Designing a minibinder against peptide chain release factor 1

How can a small protein grip a helical surface where oily and aromatic side chains lie among acidic ones? Covering the oily groups is favorable, but burying a carboxylate without a partner is costly. This is the problem posed by a site on peptide chain release factor 1 from a Paludibacteraceae bacterium.

The target sequence, possibly a single domain: MTREDLLMEIQNCDEMLYTTAEANLMLEYQASVKSFVPRNEEEAEACKKLIADFGELSKMILELEDRIELTANNVVEPTKSEIEDLRKLFDKIESKDFDATDMYENLIGEQI

The starting binder: MTLDEEVEALAEYLISVVRDFKENGKPERSGRTHFSKDEMRVIMEAKDVFIEQAKKGATEEEIFEALLKEIRKELEKMQ

Structure prediction before any mutation:
């Protein structure tokens, strides 16, 4: 992994964090002020899960940014194992972000 | 940027996200706001205060004042 690659990953994490934080805020706000009212128990459970998932994603993204920053600033070049672990965490976060975003859009429709 | 200016910028960001949603059905950010990782952590903590106040029926002005207080507290911890 080059220094340029590490800087790109930090930028991608920042973009995901903004999107995740905004979605989390919006969904919690809508539920809290009752501007979104679930039509059935399935929607109510999906809303609760989404709020939890966006909160977890935000924490995972911040953790990944911390690890990337520490790796980029280390005097010793990272091992292949360390790079692979970062890639796995990033791929996991991207997959969860995609799934959560898809569920949010299905739940809220065009109200983003 | 002074501490006061930073506190106001973070509080205004949170208010603007919800205000844009209420007015336009979605957040309308045309350019990326350049908050640091530490500032985003503060935003995540302040979000909980926003939601708590909104549940109590607080006005936008009351929420903004609560956010200023919480954000200043969190930023001061990082110094």
């Amino acid at each position: 992994m080059t220094r340029e690659d590490l800087l790109m990953e930090i930028q991608n994490c920042d973009e995901m964090l903004y999107t995740t934080a905004e979605a989390n805020l919006m969904l919690e706000y809508q539920a809290s002020v009752k501007s979104f009212v679930p039509r059935n128990e399935e929607e109510a459970e999906a809303c609760k899960k989404l709020i939890a998932d966006f909160g977890e994603l935000s924490k995972m993204i911040l953790e990944l940014e911390d690890r990337i920053e520490l790796t980029a600033n280390n005097v010793v070049e990272p091992t292949k194992s360390e790079i692979e672990d970062l890639r796995k965490l990033f791929d996991k976060i991207e997959s969860k972000d995609f799934d959560a975003t898809d569920m949010y859009e299905n739940l809220i429709g065009e109200q983003i | 940027m002074t501490l006061d200016e930073e506190v106001e910028a973070l509080a205004e960001y949170l208010i603007s996200v919800v205000r844009d949603f209420k007015e336009n059905g979605k957040p309308e950010r045309s350019g990326r706001t350049h908050f640091s990782k530490d500032e985003m952590r503060v935003i995540m903590e302040a979000k909980d205060v926003f939601i708590e106040q909104a549940k109590k029926g607080a006005t936008e002005e009351e929420i903004f004042e609560a956010l200023l207080k919480e954000i200043r507290k969190e930023l001061e911890k990082m110094q």

All structures and binding effects here are computed, not measured, and may be mistaken. Each mutant is made from the running best, initially the starting binder. Residues belong to the binder unless identified as the target's.

Mutant 1. Q: Does Lys37Phe reduce predicted binding to the target? A: Yes, it reduces it. Lys37, in helix 2, lies against target Leu62 and Glu65 and forms salt bridges with target Asp66 and Glu69. The mutant cannot be placed reliably, probably because a neutral ring cannot pair with those acids.

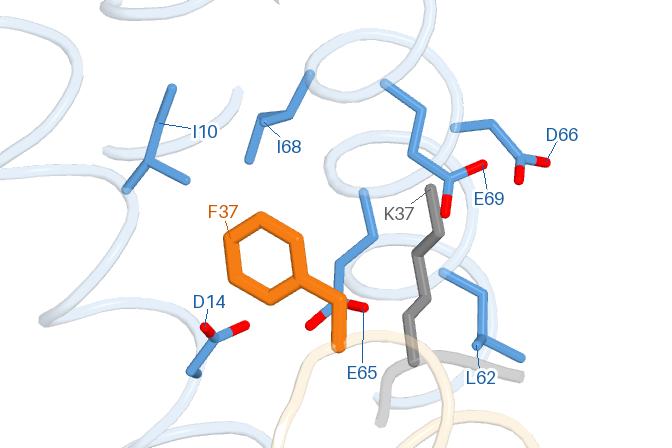
Lys37Phe, with the old side chain gray, the new one orange, and target residues including Leu62, Glu65, Asp66 and Glu69 blue. Only one of the repeated predictions is pictured each time, with dashes for its possible hydrogen bonds; the text goes by what most predictions agree on, which may be fewer bonds.

Mutant 2. Q: Is Phe50Trp worse at binding than the running best? A: Yes, it is predicted to be worse. Phe50, in helix 2, rests on target Leu25 and Tyr29. With tryptophan, no dependable binding arrangement emerges, suggesting that the larger ring does not fit there.

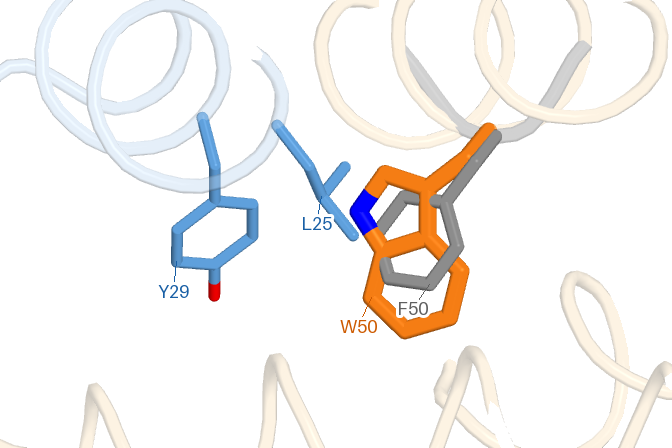
Phe50Trp beside target Leu25 and Tyr29.

Mutant 3. Q: Is combining Val18Ala, His34Ser, Met40Thr and Arg41Glu expected to enhance or reduce affinity? A: It is expected to reduce it greatly. Beforehand, Val18 meets target Leu25 and Tyr29, His34 grazes target Tyr18, Met40 covers target Leu17 and Tyr18, and Arg41 pairs with target Asp66. The mutant's placement is uncertain. Charge repulsion at Glu41 and lost hydrophobic contact are plausible causes, but no mutation is isolated.

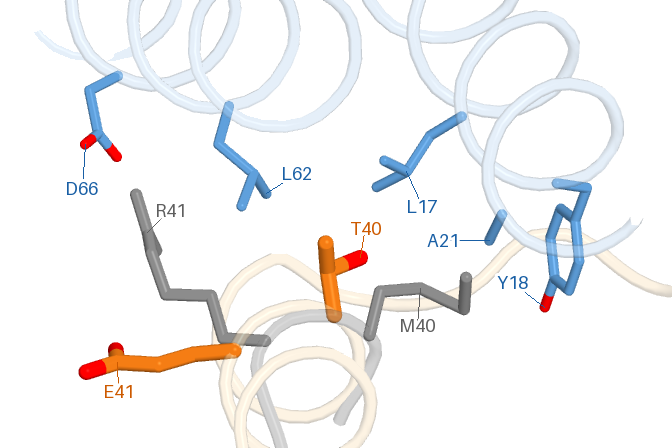
Met40Thr and Arg41Glu near target Leu17, Tyr18, Leu62 and Asp66.

Mutant 4. Q: I'm worried Ala54Ser might wreck binding. Should I be? A: Yes, binding is predicted to worsen sharply. The methyl group of Ala54, in helix 2, sits against target Tyr29. Serine yields no convincing complex, perhaps because its hydroxyl would have to shed water without gaining a partner.

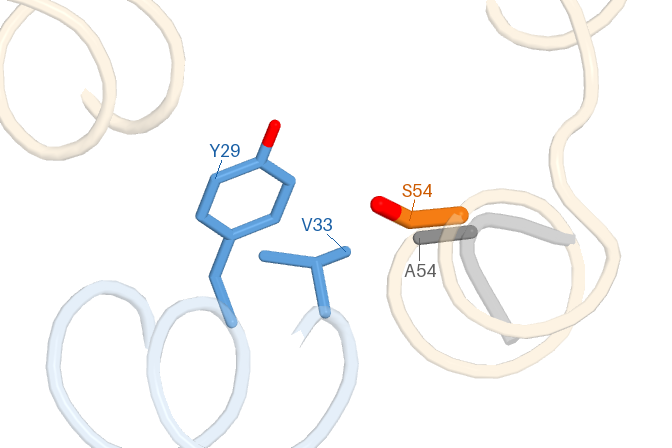
Ala54Ser with target Tyr29 and Val33.

Mutant 5. Q: Does Pro27Tyr reduce predicted binding? A: No, it increases it greatly, and this becomes the running best. The loop proline only brushes target Glu22 and Met26, whereas tyrosine settles against both, probably thanks to its longer reach. Helix 1 contacts also shift: Leu14 gains target Leu25, and Val17 and Phe21 gain target Tyr29. Val17 leaves target Glu22 and Leu25, and Lys22 leaves target Tyr29.

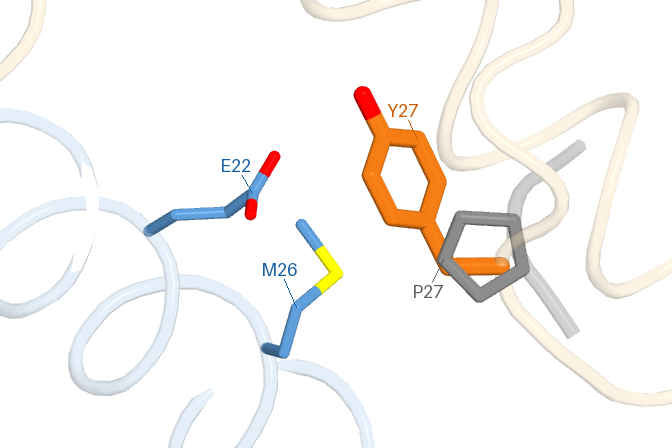
Pro27Tyr beside target Glu22 and Met26.

Mutant 6. Q: Is Leu14Ile worse at binding than the running best? A: Yes, it is predicted to be far worse. Leu14, in helix 1, leans on target Leu25, and the mutant has no trustworthy placement. Isoleucine is the same size but branches nearer the backbone, so shape is the likely problem.

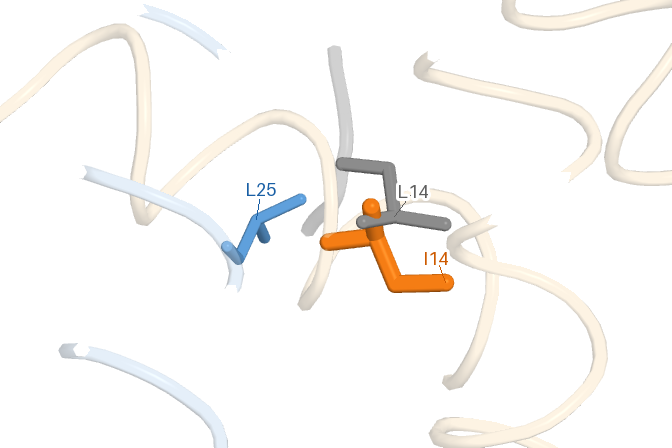
Leu14Ile next to target Leu25.

Mutant 7. Q: Is Met40Val expected to enhance or reduce affinity? A: It is expected to enhance it, and is carried forward. Met40, in helix 2, covers target Leu17 and Tyr18, while valine keeps only the leucine contact. Elsewhere, Tyr27 gains a hydrogen bond to target Glu22. A compact hydrophobic residue may let the binder seat more comfortably.

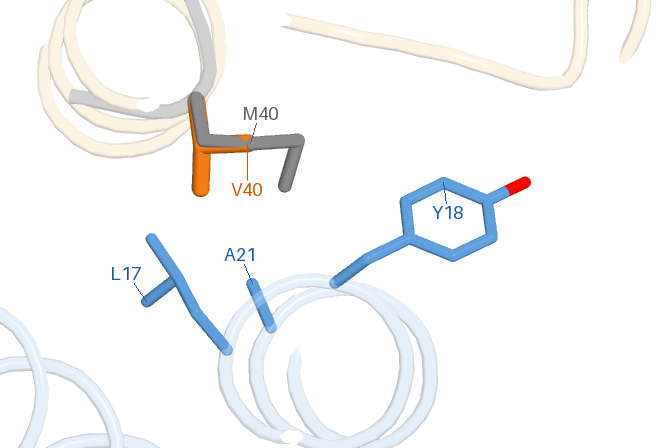
Met40Val with target Leu17, Tyr18 and Ala21.

Mutant 8. Q: Should I worry that Met44Ile might wreck binding? A: Yes, binding is predicted to worsen greatly. Met44 reaches from helix 2 to target Ala21, Ser58 and Leu62, which the shorter isoleucine only skims. Tyr13 and Leu14 also lose target Leu25, and Val17 loses target Tyr29. New contacts from Tyr13 to target Glu22 and from Arg29 to target Thr19 apparently cannot compensate in this background.

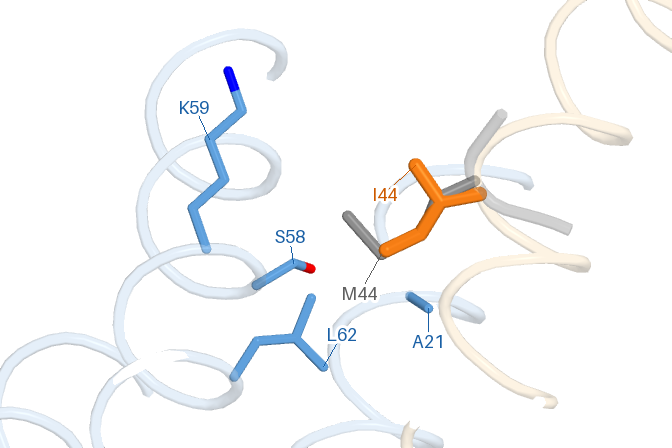
Met44Ile among target Ala21, Ser58, Lys59 and Leu62.

Mutant 9. Q: Does Lys37Leu reduce predicted binding? A: Yes, severely, and the bound arrangement becomes uncertain. Leucine might mimic the lysine's hydrocarbon stem against target Leu17 and Leu62, but it cannot form the salt bridges to target Asp66 and Glu69. As with phenylalanine, the missing charge probably matters.

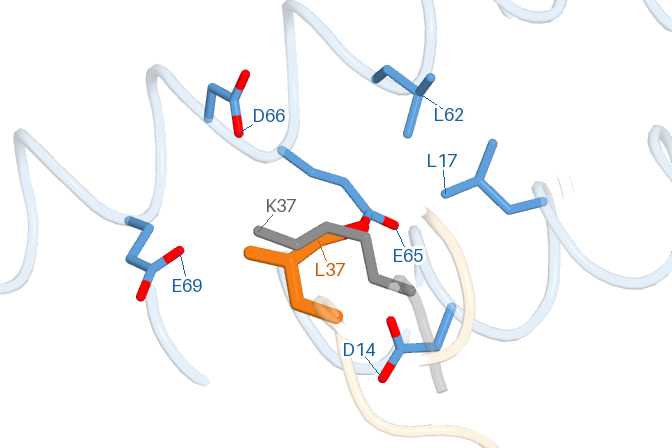
Lys37Leu near target Leu17, Leu62, Asp66 and Glu69.

Mutant 10. Q: Is Tyr13Val worse at binding than the running best? A: Yes, it is predicted to be much worse. Tyr13, in helix 1, rests on target Leu25, whereas valine merely grazes target Tyr18. Val17 picks up target Leu25, but Arg29 loses its salt bridge to target Glu22, Thr33 its backbone hydrogen bond to target Tyr18, and Lys37 its contact with target Leu62. The large ring may help position the wider interface.

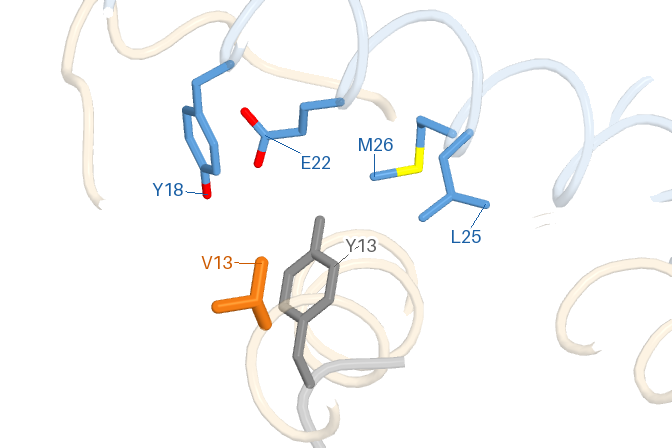
Tyr13Val with target Tyr18, Glu22, Leu25 and Met26.

Mutant 11. Q: Are Val18Arg, Gly25Asn, Tyr27Phe and Ala54Leu together expected to enhance or reduce affinity? A: They are expected to reduce it. Arg18 and Leu54 still meet target Tyr29, while Asn25 gives up a glancing contact with target Ser35. Phe27 keeps the ring contacts but lacks the hydroxyl that bonds to target Glu22. Met44 also loses target Ser58 and Leu62, and Ile51 loses target Tyr29. Any of these losses could contribute.

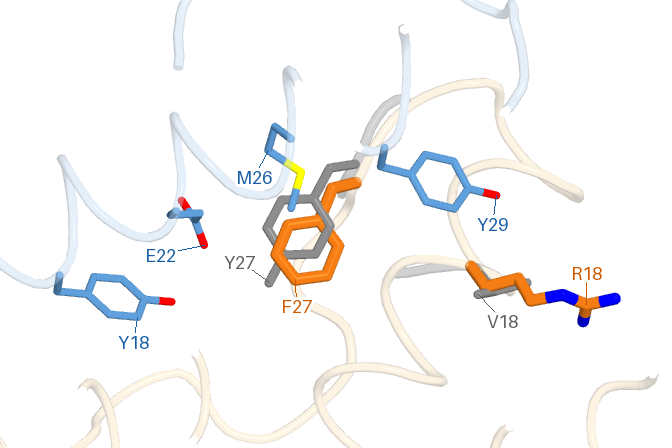
Tyr27Phe and Val18Arg near target Glu22, Met26 and Tyr29.

Mutant 12. Q: I'm worried that combining Val18Ala, Lys37Arg, Arg41Lys and Met44Ile might wreck binding. Should I be? A: No, binding is predicted to improve, and all four enter the running best. Arg37 forms salt bridges with target Asp14, Glu65 and Glu69, where lysine paired with target Asp66 and Glu69. Lys41 keeps target Leu62 but drops the bridge to target Asp66. Ala18 retains target Tyr29 as Val17 loses it, Ile44 holds only target Ala21, and Val40 gains target Tyr18. Arginine's broad charged group may suit the acidic cluster, but the credit cannot be divided. Met44Ile, harmful alone, is tolerated in this company.

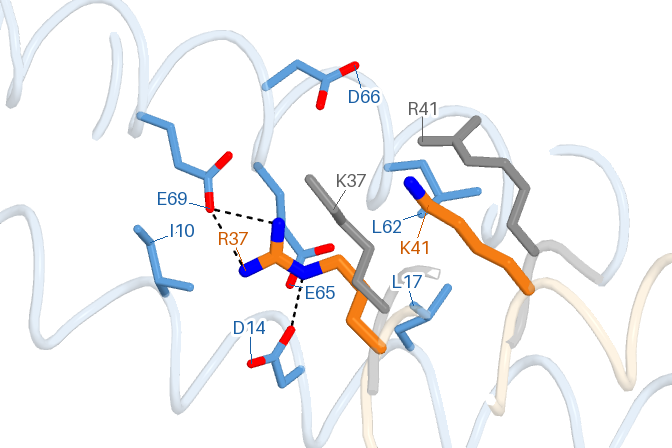
Lys37Arg and Arg41Lys with target Asp14, Leu62, Glu65, Asp66 and Glu69.

Mutant 13. Q: Does Met78Leu reduce predicted binding? A: No, binding holds about level, and the running best keeps Met78. Neither side chain at this helix 3 position makes lasting contact with the target, which probably explains the indifference.

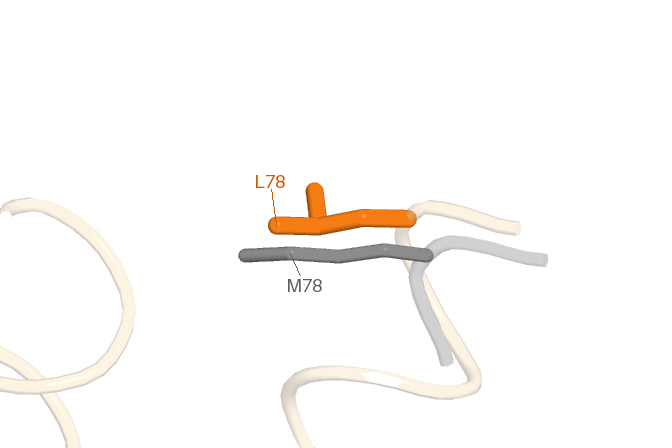
Met78Leu, with no target residue near enough to draw.

Mutant 14. Q: Is the mutant with Phe21Met, Lys26Arg, Arg37Lys and Ile51Leu worse at binding than the running best? A: Yes, it is predicted to be far worse, with no reliable placement. Beforehand, Phe21 spans target Met26, Tyr29 and Gln30, Lys26 brushes target Glu110, Arg37 engages the acidic cluster, and Ile51 meets target Glu28 and Tyr29. Lysine serves at position 37 in earlier designs, so disturbed packing around target Tyr29 may share the blame.

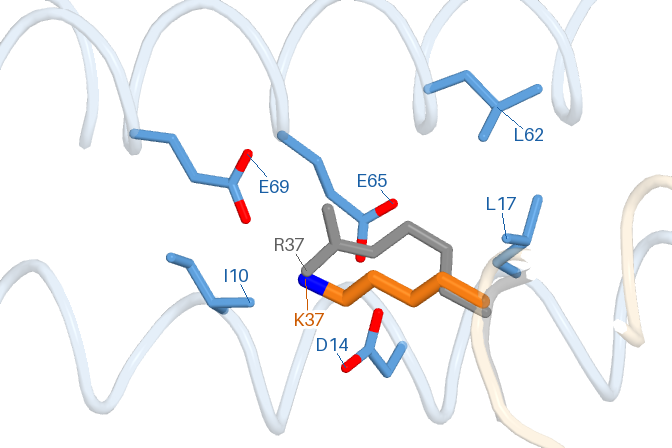
Arg37Lys near target Asp14, Leu62, Glu65 and Glu69.

Mutant 15. Q: Is Arg37Tyr expected to enhance or reduce affinity? A: It is expected to reduce it sharply, and no credible complex emerges. Tyrosine can donate a hydrogen bond, but that seems a poor substitute for arginine's salt bridges to target Asp14, Glu65 and Glu69.

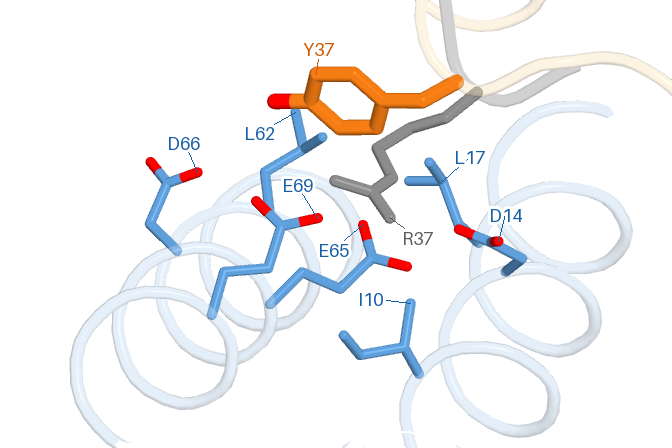
Arg37Tyr among target Asp14, Glu65, Asp66 and Glu69.

Mutant 16. Q: Should I worry that Ser36Thr might wreck binding? A: No, it seems to leave predicted binding alone, and the running best keeps Ser36. Neither residue at this loop position engages the target steadily, so the extra methyl group presumably has little to disturb.

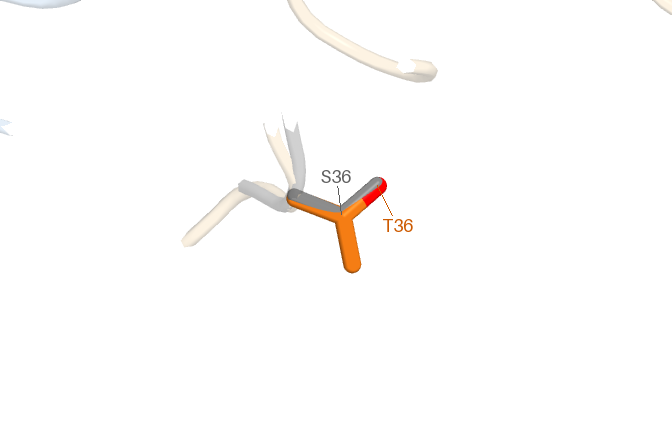
Ser36Thr, with no target residue close enough to show.

Mutant 17. Q: Do Leu14Ser, Phe35Trp, Phe50Ser and Ile51His together reduce predicted binding? A: Yes, greatly. Leu14, Phe50 and Ile51 between them cover target Leu25, Glu28 and Tyr29, while Phe35, in a loop, rests on target Tyr18. The mutant cannot be positioned with confidence. Putting polar groups on a largely oily patch is a likely cause, though the bulkier Trp35 may also contribute.

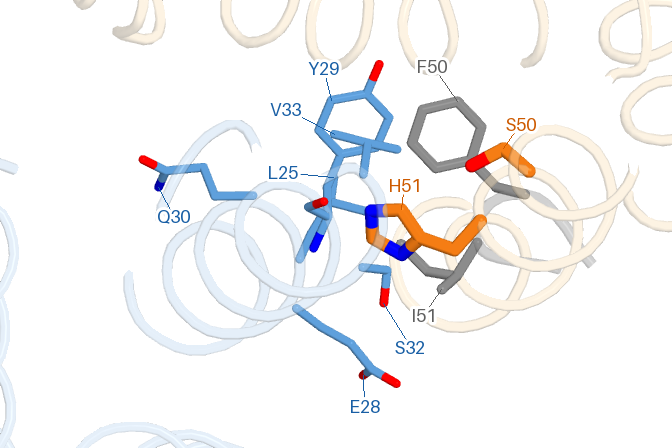
Ile51His and Phe50Ser near target Leu25, Glu28, Tyr29 and Ser32.

The best design overall is mutant 12, predicted to bind far better than the start, with a confidently modelled interface. It carries Val18Ala, Pro27Tyr, Lys37Arg, Met40Val, Arg41Lys and Met44Ile.

Its sequence: MTLDEEVEALAEYLISVARDFKENGKYERSGRTHFSRDEVKVIIEAKDVFIEQAKKGATEEEIFEALLKEIRKELEKMQ

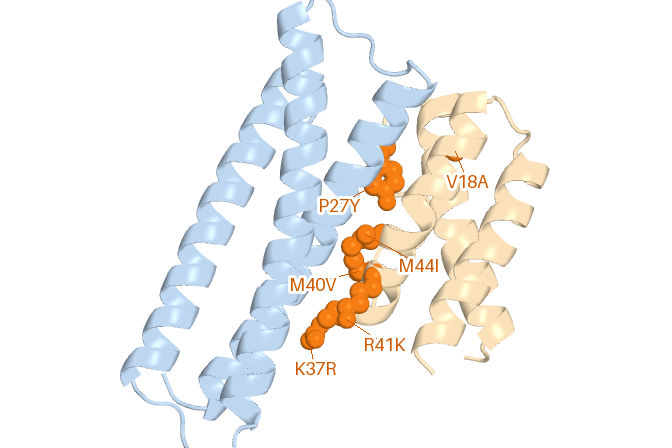
The final complex, with the target pale blue, the binder pale orange and side chains that differ from the start as orange spheres.

What, then, does this target want? The predictions favor a closely fitted, mostly hydrophobic cover over target Leu25 and Tyr29, supplied by Tyr13, Leu14, Ala18, Phe21, Phe50, Ile51 and Ala54. They favor tyrosine at position 27, against target Glu22 and Met26, and a compact valine at position 40, over target Leu17 and Tyr18. They also favor a long, positive side chain at position 37, facing the acidic cluster. In the final model, Arg29 and Lys47 add salt bridges to target Glu22 and Glu28, although neither is tested by mutation.

The predictions disfavor neutral residues at position 37, a small one at 13, branching near the backbone at 14, a larger ring at 50 and a hydroxyl at 54. Isoleucine at 44 appears acceptable only alongside other changes, while conservative swaps at 36 and 78, which lack steady target contact, make little predicted difference.